Interviewer: Arg26 stands out on this target, a strongly basic residue with Lys27 right beside it on a strand. What is the protein, and what is being docked against it?

Designer: It's a hydrogenase formation chaperone of the HypC/HybG/HupF family, from a Woesearchaeota archaeon. The binder is an antibody Fv, one heavy-chain and one light-chain variable domain. The site mixes that basic pair with acidic Glu13 and Glu31, greasy Phe16, Phe47 and Ile49, and polar Gln44 and Gln46.

Interviewer: Here are the sequences, each chain numbered straight through from its first residue.

Target: MCLAIPGKVVKVEKGFATIDYSGEQRKASTELVDVDAGDYVIVQAQFIIQKIPEKEAIEAIKVWQDKK

Starting binder: VH: QVQLVQSGGGVVQPRRSLRLSCAASGFTFSNSWMHWVRQAPGKGLEWVAVISSDGSEKYYADSVKGRFTVSRDNSKNTLYLQMNSLRAEDTSVYYCARVRNDDDDDDLSLGPLETWGQGTLVTVSS VL: QPVLTQPPSASGSPGQRVTISCSGSSSNDGAYIVNWYQQLPGTAPKLLIYSSKYRHSGVPDRFSGSKSGTSASLAISGLQSEDEAVYYCAASFISLPGRVVFGGGTKLTVL

Backbone model:
């Protein structure tokens, strides 16, 4: 259902960002959206497609964790 | 040093089969997506196939789908292309190529083709 | 099936600047990343530019890339005789996971 859980940008290097998902890190392209470390983002097909304000991202992550 | 060494090319008759090999060294083969790209004499590059790092995903160009099978043996660090039902238009130099993956712990498919093999000529002729 | 269009040829004199275009459409096929490859006569292609604008290790800074909308460009300044090669753009599309689309290639002649 929700494939778009927000992740937090850890670092950005040469067109790719490292995104943290509660301790698991994955890379995504910054081709579409410029980002900085600390930003919260939505990723699809290894592209960052959107930045999410921190408050909304934290709330979305809590909702996902509470469904557990 | 990162290296891809190809073998298995040659001259074959139409409707026959041939298997190409690409031996990898100098990197963690099982963490890299791998591609086949071909080039007909005097023509441009044509993407042929891709296989994911663990072999679970495979994609093919429409021109070869149903006839070619990409595979890998991660215990032997080797990539393969099985080419069946060969046609004259399959005559090309075939290149294997490795997707760039700086971290080796990430299943990244979007990177560029950083390392290329030397190429193997396949000629389909009666 | 997405298509990347390049001019079939380009030329320039030593010391000049040349640009090679690469056109596609993101509206039909979604977002994409462009990489550039150089193929010297008789050799395998080599990665030149990745993610539209980043130079691969060892590539001189007179090579640069850019992308705007559905169009990408490779620029070569201070043209030298060893730059005579065929240049390919290639794209990876969000809508086509794992696949790569090559442009037709541009043969650069150094006069």
């Amino acid at each position: 259902m929700c494939l778009a859980i927000p992740g937090k940008v850890v670092k950005v290097e040469k067109g790719f960002a490292t995104i943290d998902y509660s301790g698991e890190q994955r890379k995504a392209s910054t081709e579409l959206v410029d980002v900085d470390a600390g930003d919260y983002v939505i990723v699809q097909a290894q592209f960052i497609i959107q930045k999410i304000p921190e408050k909304e991202a934290i709330e979305a992550i809590k909702v996902w964790q509470d469904k557990k | 040093q990162v290296q891809l060494v190809q073998s298995g090319g040659g001259v074959v008759q139409p409707r026959r089969s041939l298997r190409l090999s690409c031996a990898a060294s100098g990197f963690t083969f099982s963490n890299s997506w791998m591609h086949w790209v071909r080039q007909a004499p005097g023509k441009g590059l044509e993407w042929v196939a891709v296989i994911s790092s663990d072999g679970s995903e495979k994609y093919y160009a429409d021109s070869v789908k149903g006839r070619f099978t990409v595979s890998r043996d991660n215990s032997k660090n080797t990539l393969y292309l099985q080419m069946n039902s060969l046609r004259a238009e399959d005559t090309s130099v075939y290149y294997c190529a490795r997707v760039r993956n700086d971290d080796d712990d990430d299943d990244l498919s979007l990177g560029p083709l950083e390392t290329w093999g030397q190429g193997t000529l396949v000629t389909v002729s009666s | 099936q997405p298509v990347l269009t390049q001019p079939p040829s380009a030329s320039g004199s030593p010391g000049q600047r040349v640009t090679i275009s690469c056109s596609g459409s993101s509206s039909n096929d979604g977002a994409y990343i462009v990489n550039w490859y150089q193929q010297l006569p008789g050799t395998a292609p080599k990665l030149l530019i990745y993610s539209s604008k980043y130079r691969h290790s060892g590539v001189p800074d007179r090579f640069s890339g850019s992308k705007s909308g559905t169009s990408a460009s490779l620029a070569i300044s201070g043209l030298q005789s060893e730059d005579e090669a065929v240049y390919y753009c290639a794209a990876s599309f969000i809508s086509l996971p794992g696949r790569v689309v090559f442009g037709g290639g541009t043969k650069l002649t150094v006069l």

The heavy-chain's third loop carries six aspartates in a row, Asp102 to Asp107. How should the results be read?

Designer: Every structure and every outcome here is a computer's estimate; nobody has measured binding. Each round tests a replacement on the best design so far, which I'll call the baseline. At the outset, the model doesn't settle on one way of docking the pair.

Interviewer: First round: light-chain Y50W, a framework position just ahead of the second loop. With no settled docking, the old Tyr50 has no contacts we can trust. Verdict: tighter, looser or the same predicted binding?

Designer: About the same, by prediction, so the baseline stays as it was. Trp50 leaves the docking just as unsettled, so there are no dependable contacts to explain anything. Swapping one large aromatic for another may simply change too little.

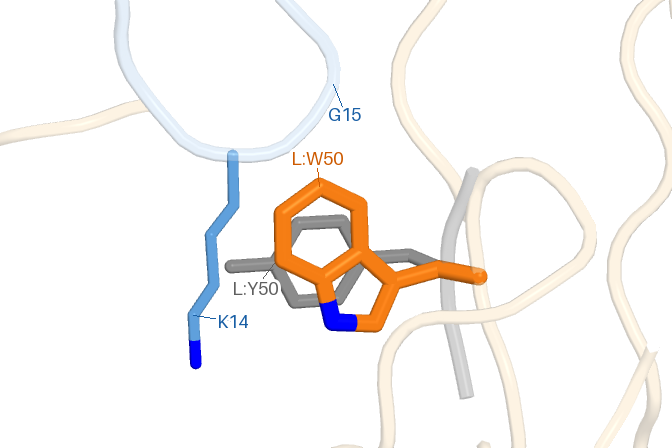
Light-chain Y50W near target Lys14 and Gly15, with the old side chain in gray, the new one in orange and the target's residues in blue. The close-ups each come from a single predicted structure, whose polar contacts are dashed; the description keeps to bonds found in a majority of the models.

Interviewer: Next, heavy-chain L108F, in the third loop just after the aspartates. Leu108 has no reliable contacts either. In the computational model, does this replacement tighten or loosen the complex?

Designer: It tightens the modelled complex, and F108 joins the baseline. Phe108 now rests against the target's Phe16, Lys27, Ala28 and Gln46. A likely reason is that a flat aromatic ring covers more of this mixed surface than leucine does.

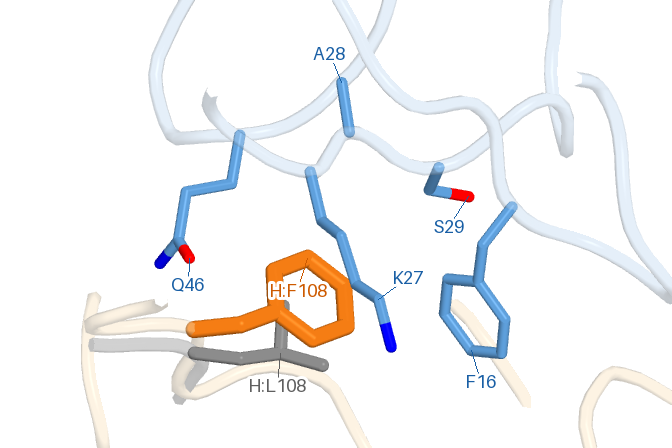
Heavy-chain L108F beside target Phe16, Lys27, Ala28, Ser29 and Gln46.

Interviewer: One residue earlier is heavy-chain Asp107, which only grazes the target's Arg26 and Gln46. Does D107I render the binder less effective in the predictions?

Designer: Yes, far less effective as predicted, so the baseline keeps Asp107. With Ile107 the model loses its settled docking altogether. I infer that an acidic side chain suits the neighborhood of Arg26, while a greasy one gives that positive charge nothing to pair with.

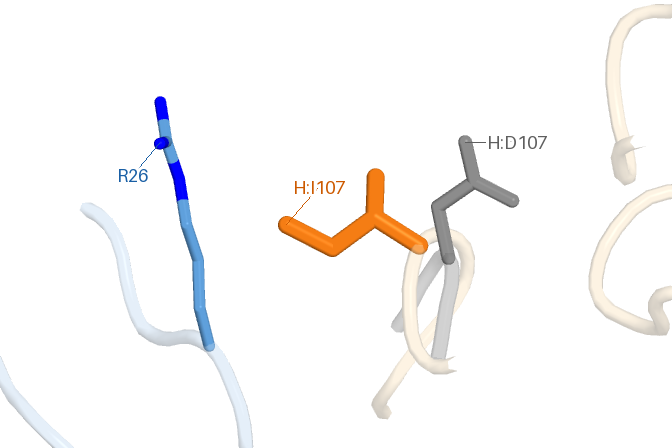
Heavy-chain D107I near target Arg26.

Interviewer: Heavy-chain Ser109 hydrogen-bonds to target Gln46 through both its backbone and its side chain. Would S109P likely compromise the predicted hold?

Designer: Yes, the hold is predicted to weaken, and the baseline keeps Ser109. Pro109 leaves no settled docking, so neither hydrogen bond can be counted on. Proline has no hydroxyl to replace serine's, which probably matters next to a polar glutamine.

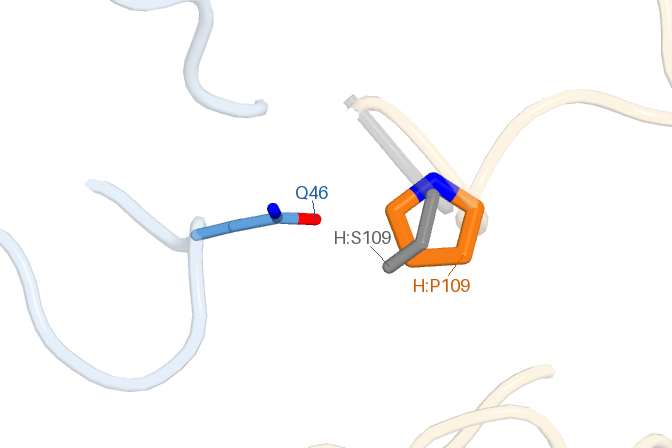
Heavy-chain S109P near target Gln46.

Interviewer: Over to the light-chain's first loop, where Ile33 sits against the target's Ser29, Glu31 and Phe47. Does I33V improve the predicted affinity?

Designer: Yes, predicted affinity improves, and V33 is carried forward. Val33 keeps Glu31 and Phe47 but gives up Ser29. Meanwhile heavy-chain Phe108 picks up Ser29, and the backbone of heavy-chain Asp107 gains a hydrogen bond to Gln46. Perhaps the slimmer side chain lets the heavy-chain loop settle closer.

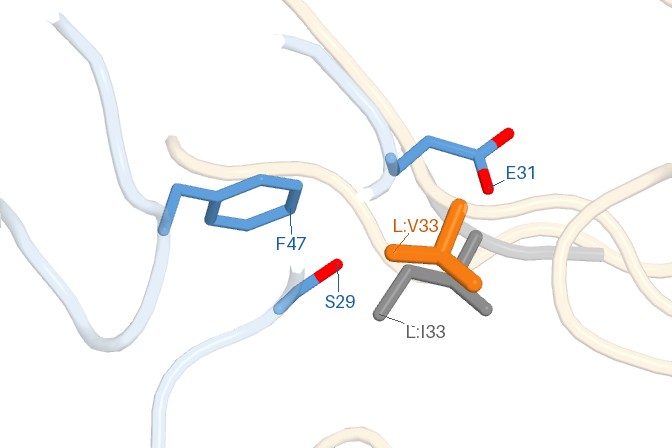
Light-chain I33V beside target Ser29, Glu31 and Phe47.

Interviewer: This round makes two replacements at once: heavy-chain S109Y and light-chain S92T. Ser109 still has its two hydrogen bonds to Gln46, and Ser92, in the light-chain's third loop, just brushes Phe47. Is the pair bad news for predicted binding?

Designer: No, it's very good news: a large predicted gain, and both changes enter the baseline. Tyr109 keeps the backbone hydrogen bond to Gln46, lies against that residue, and uses its side chain to hydrogen-bond to the backbone of Ala45. Thr92 still only brushes Phe47. Elsewhere, the side chain of heavy-chain Asp105 now bonds to the backbone of Lys27, and the backbone of light-chain Val34 bonds to Glu31, while Phe108 lets go of Ser29 and Asp106 of Lys27. Tyrosine's ring and hydroxyl look like the likelier source, but the two changes came together, so the credit can't be divided.

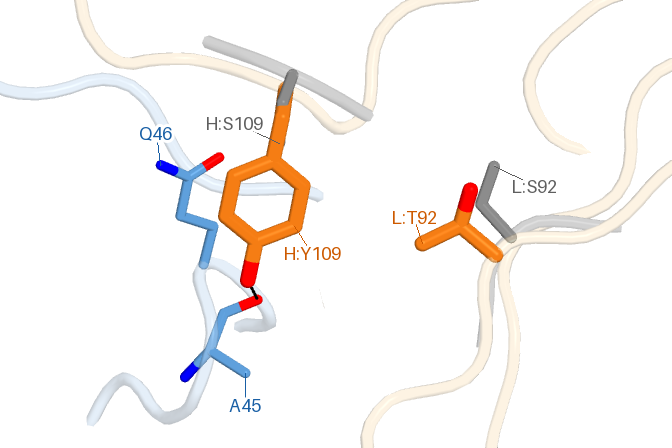
Heavy-chain S109Y and light-chain S92T, with target Ala45 and Gln46 drawn.

Interviewer: Back to light-chain position 33, where Val33 lies against Glu31 and Phe47. Try V33F. Tighter, looser or the same?

Designer: Looser, by prediction, so Val33 stays in the baseline. Phe33 actually touches more of the target, adding Phe16 and Ser29, and heavy-chain Asp106 forms a salt bridge with Arg26. In exchange, heavy-chain Phe108 comes away from Ala28 and Gln46, and Asp105 from Lys27. The contact list alone doesn't settle the matter, but isoleucine, valine and phenylalanine together suggest that a compact side chain fits best here.

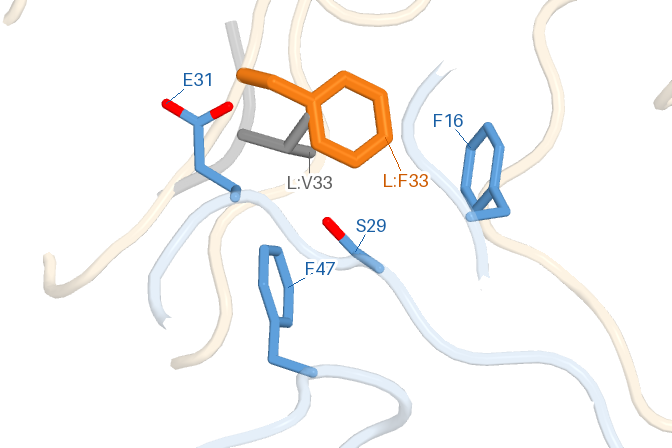
Light-chain V33F beside target Phe16, Ser29, Glu31 and Phe47.

Interviewer: Its neighbor, light-chain Tyr32, makes only slight contact with Glu31, Leu32 and Phe47. In the model, does Y32N tighten or loosen the complex?

Designer: Neither; the predicted binding is about the same, and the baseline stands. Asn32 makes the same slight contacts. Since the tyrosine ring is hardly used, losing it probably costs little.

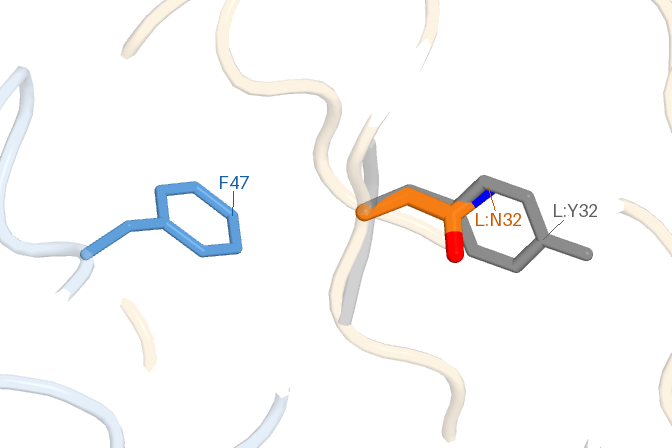
Light-chain Y32N near target Phe47.

Interviewer: Heavy-chain Leu110 packs against Gln46 and Phe47. Does L110I make the binder less effective?

Designer: No, it's predicted to be about equally effective, and the baseline keeps Leu110. Ile110 holds both contacts, adds Phe16 and Ser29, and makes a backbone hydrogen bond to Gln46. Against that, heavy-chain Phe108 loses Ala28 and Gln46. The two side chains are equally greasy and similar in size, which may be why the trade comes out even.

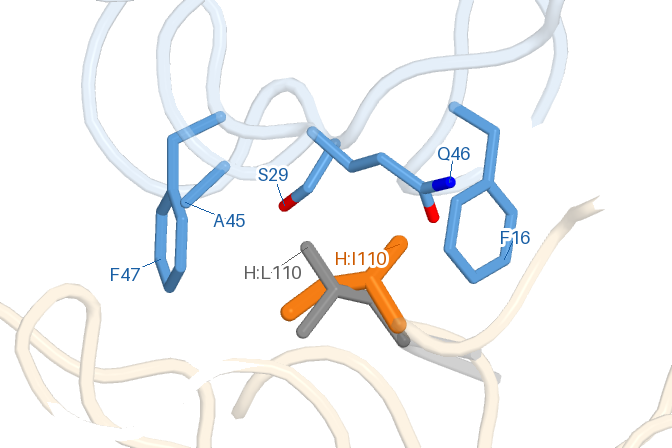
Heavy-chain L110I beside target Phe16, Ser29, Ala45, Gln46 and Phe47.

Interviewer: Same position, different chemistry: L110E, again starting from a leucine on Gln46 and Phe47. Would it compromise the predicted hold?

Designer: Yes, severely, according to the predictions, so Leu110 remains. Glu110 still lies against Gln46 and Phe47 and even gains a backbone hydrogen bond to Gln46. However, heavy-chain Phe108 leaves Ala28, and light-chain Val34 loses its backbone bond to Glu31. The probable problem is a negative charge pressed against greasy Phe47.

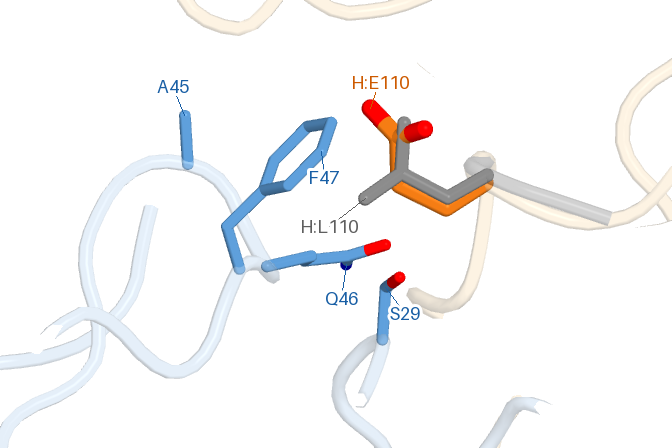
Heavy-chain L110E beside target Ser29, Ala45, Gln46 and Phe47.

Interviewer: Within the aspartate run, heavy-chain Asp104 has only a glancing contact with Lys27. Does D104E improve predicted affinity?

Designer: No, predicted affinity is steady, and the baseline is unchanged. Glu104 has no lasting contact with the target. The charge is the same and the old contact was slight, so little was at stake.

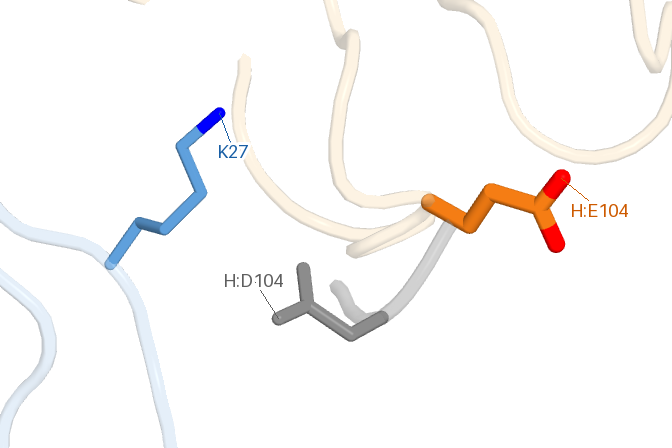
Heavy-chain D104E near target Lys27.

Interviewer: Heavy-chain Arg100, at the start of that loop, just reaches Phe16. Is R100Q bad news for the predicted binding?

Designer: Neither good nor bad: about the same by prediction, with no change to the baseline. Gln100 reaches Phe16 just as lightly. Arginine's positive charge doesn't seem to be doing needed work at this spot.

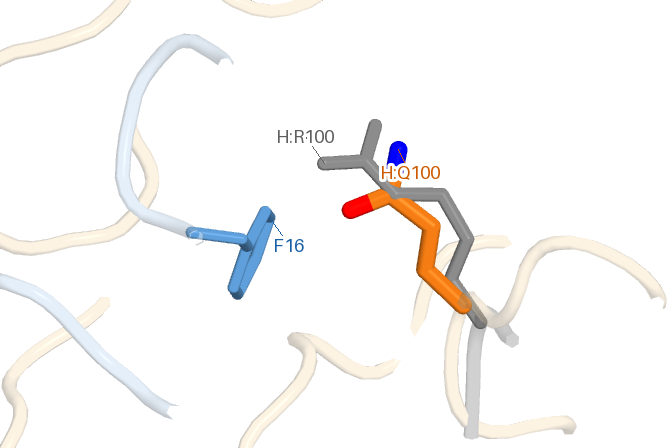
Heavy-chain R100Q near target Phe16.

Interviewer: Heavy-chain Gly111, near the loop's far end, has no lasting contact with the target. What's the verdict on G111Y?

Designer: The same predicted binding, roughly, so Gly111 stays. Tyr111 does find partners, lying on Phe16 and hydrogen-bonding to Lys27, yet no gain follows. The contacts don't explain why; it's a reminder that more touching needn't mean a better prediction.

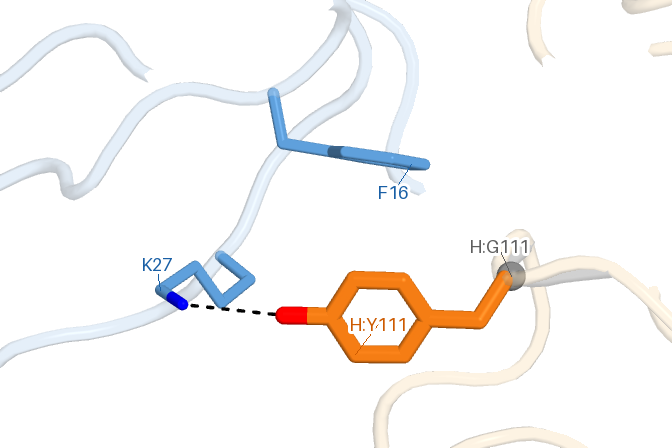
Heavy-chain G111Y beside target Phe16 and Lys27.

Interviewer: And G111P, from that same contact-free glycine? Does it tighten or loosen the modelled complex?

Designer: It loosens the modelled complex, and the baseline again keeps Gly111. Pro111 merely skims Phe16, and light-chain Val34 loses its backbone hydrogen bond to Glu31. Bulk alone seems an unlikely culprit, given the tyrosine result. Proline's rigidity may disturb the loop.

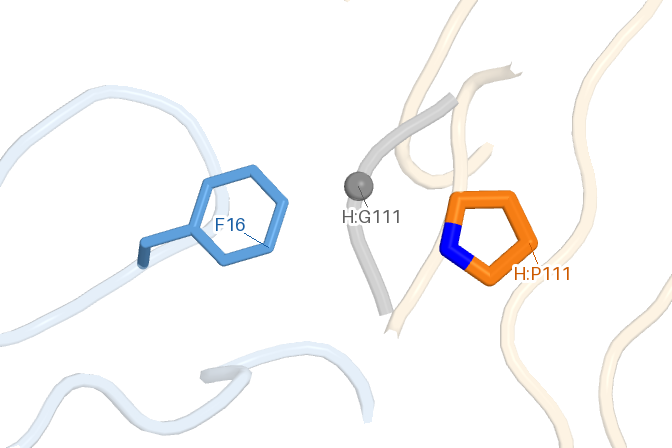
Heavy-chain G111P near target Phe16.

Interviewer: In the light-chain's second loop, Tyr54 covers Lys14 and Gly15. Does Y54T leave the binder less effective?

Designer: Yes, far less effective in the predictions, so Tyr54 stays. Thr54 holds on to Lys14 but loses Gly15, and the Val34 backbone bond to Glu31 goes too. Threonine is much smaller and has no ring, so it probably leaves part of this patch uncovered.

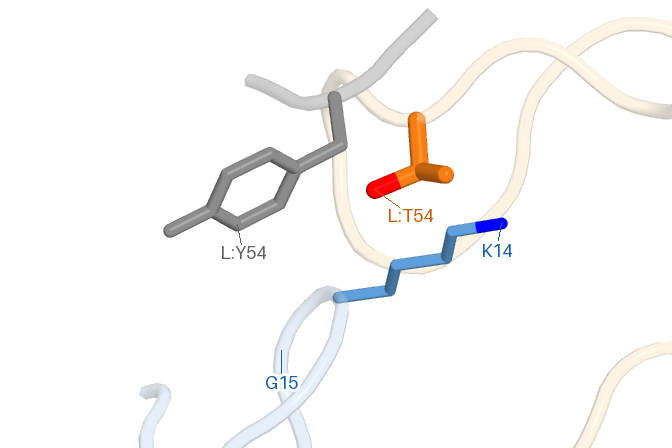
Light-chain Y54T beside target Lys14 and Gly15.

Interviewer: Heavy-chain Asp105 packs along Lys27, and its side chain hydrogen-bonds to that residue's backbone. Would D105N compromise the hold?

Designer: Unlikely; the predicted hold stays about the same, and the baseline keeps Asp105. That's surprising, because Asn105 has no lasting contact with the target and the Val34 backbone bond to Glu31 disappears as well. The contacts don't account for it. At least the negative charge at 105 appears dispensable.

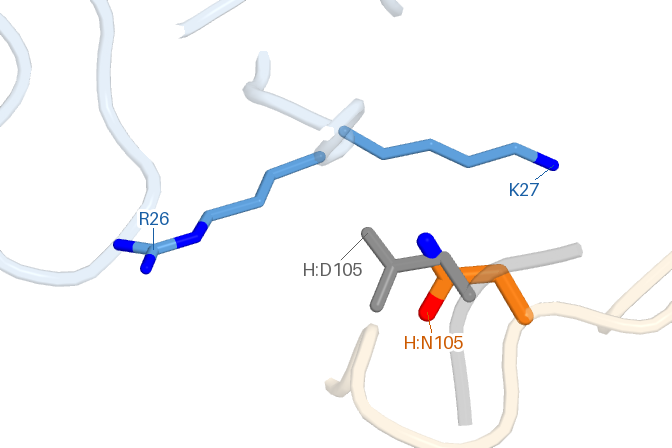
Heavy-chain D105N near target Arg26 and Lys27.

Interviewer: Heavy-chain Tyr109 now bonds to the backbone of Ala45 with its side chain and to Gln46 with its own backbone, and also lies on Gln46. Does Y109L improve predicted affinity?

Designer: No, predicted affinity drops, and Tyr109 stays. Leu109 keeps both Gln46 contacts but loses the bond to Ala45. Leucine has neither a hydroxyl nor an aromatic ring, and either lack could explain the drop.

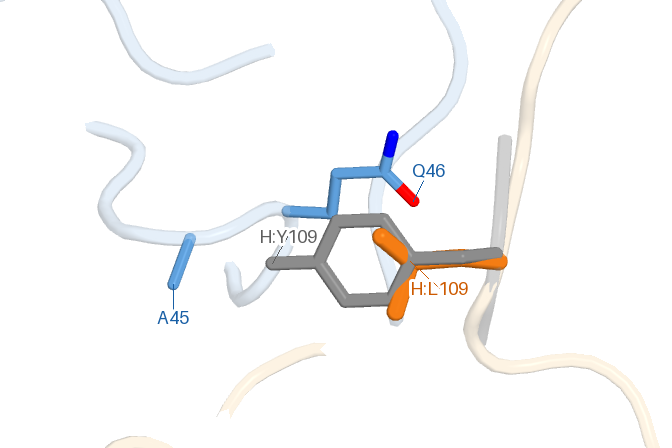
Heavy-chain Y109L beside target Ala45 and Gln46.

Interviewer: So which design stands as the overall best?

Designer: The baseline with heavy-chain L108F and S109Y and light-chain I33V and S92T. It's predicted to be far better than the start, and its docking is now modelled with confidence.

Final binder: VH: QVQLVQSGGGVVQPRRSLRLSCAASGFTFSNSWMHWVRQAPGKGLEWVAVISSDGSEKYYADSVKGRFTVSRDNSKNTLYLQMNSLRAEDTSVYYCARVRNDDDDDDFYLGPLETWGQGTLVTVSS VL: QPVLTQPPSASGSPGQRVTISCSGSSSNDGAYVVNWYQQLPGTAPKLLIYSSKYRHSGVPDRFSGSKSGTSASLAISGLQSEDEAVYYCAATFISLPGRVVFGGGTKLTVL

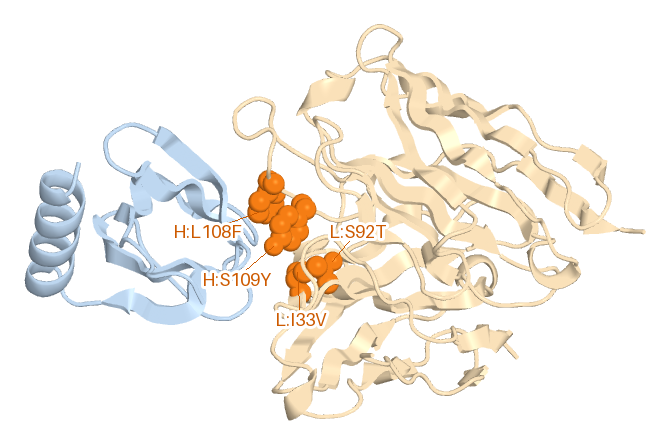
The whole final complex, with the target in pale blue, the binder in pale orange and the side chains that differ from the start as orange spheres.

Interviewer: What does this target want from a binder, then?

Designer: The predictions favor a heavy-chain third loop laid over Lys27, Ala28 and Ala45 to Phe47. Position 108 gains from an aromatic ring. Position 109 favors tyrosine over leucine, though its gain over serine arrived alongside light-chain S92T. Position 110 needs a greasy side chain, leucine or isoleucine, and not a charge. Position 107 favors aspartate over isoleucine near Arg26, while 104 and 105 tolerate the changes tried.

On the light-chain, 33 favors compact valine against Glu31 and Phe47, and 54 favors tyrosine over Lys14 and Gly15. Light-chain Lys67 also forms a salt bridge with Glu31 in the final model, though no round tests it.

Interviewer: And what should be avoided?

Designer: Proline at heavy-chain 109 or 111, and acid against Phe47. The aspartate run also deserves care: Asp102 ends up near the target's Glu13, where like charges should repel, and that too is untested. Above all, don't just count contacts. Light-chain V33F and heavy-chain G111Y both add some, and neither is predicted to bind better.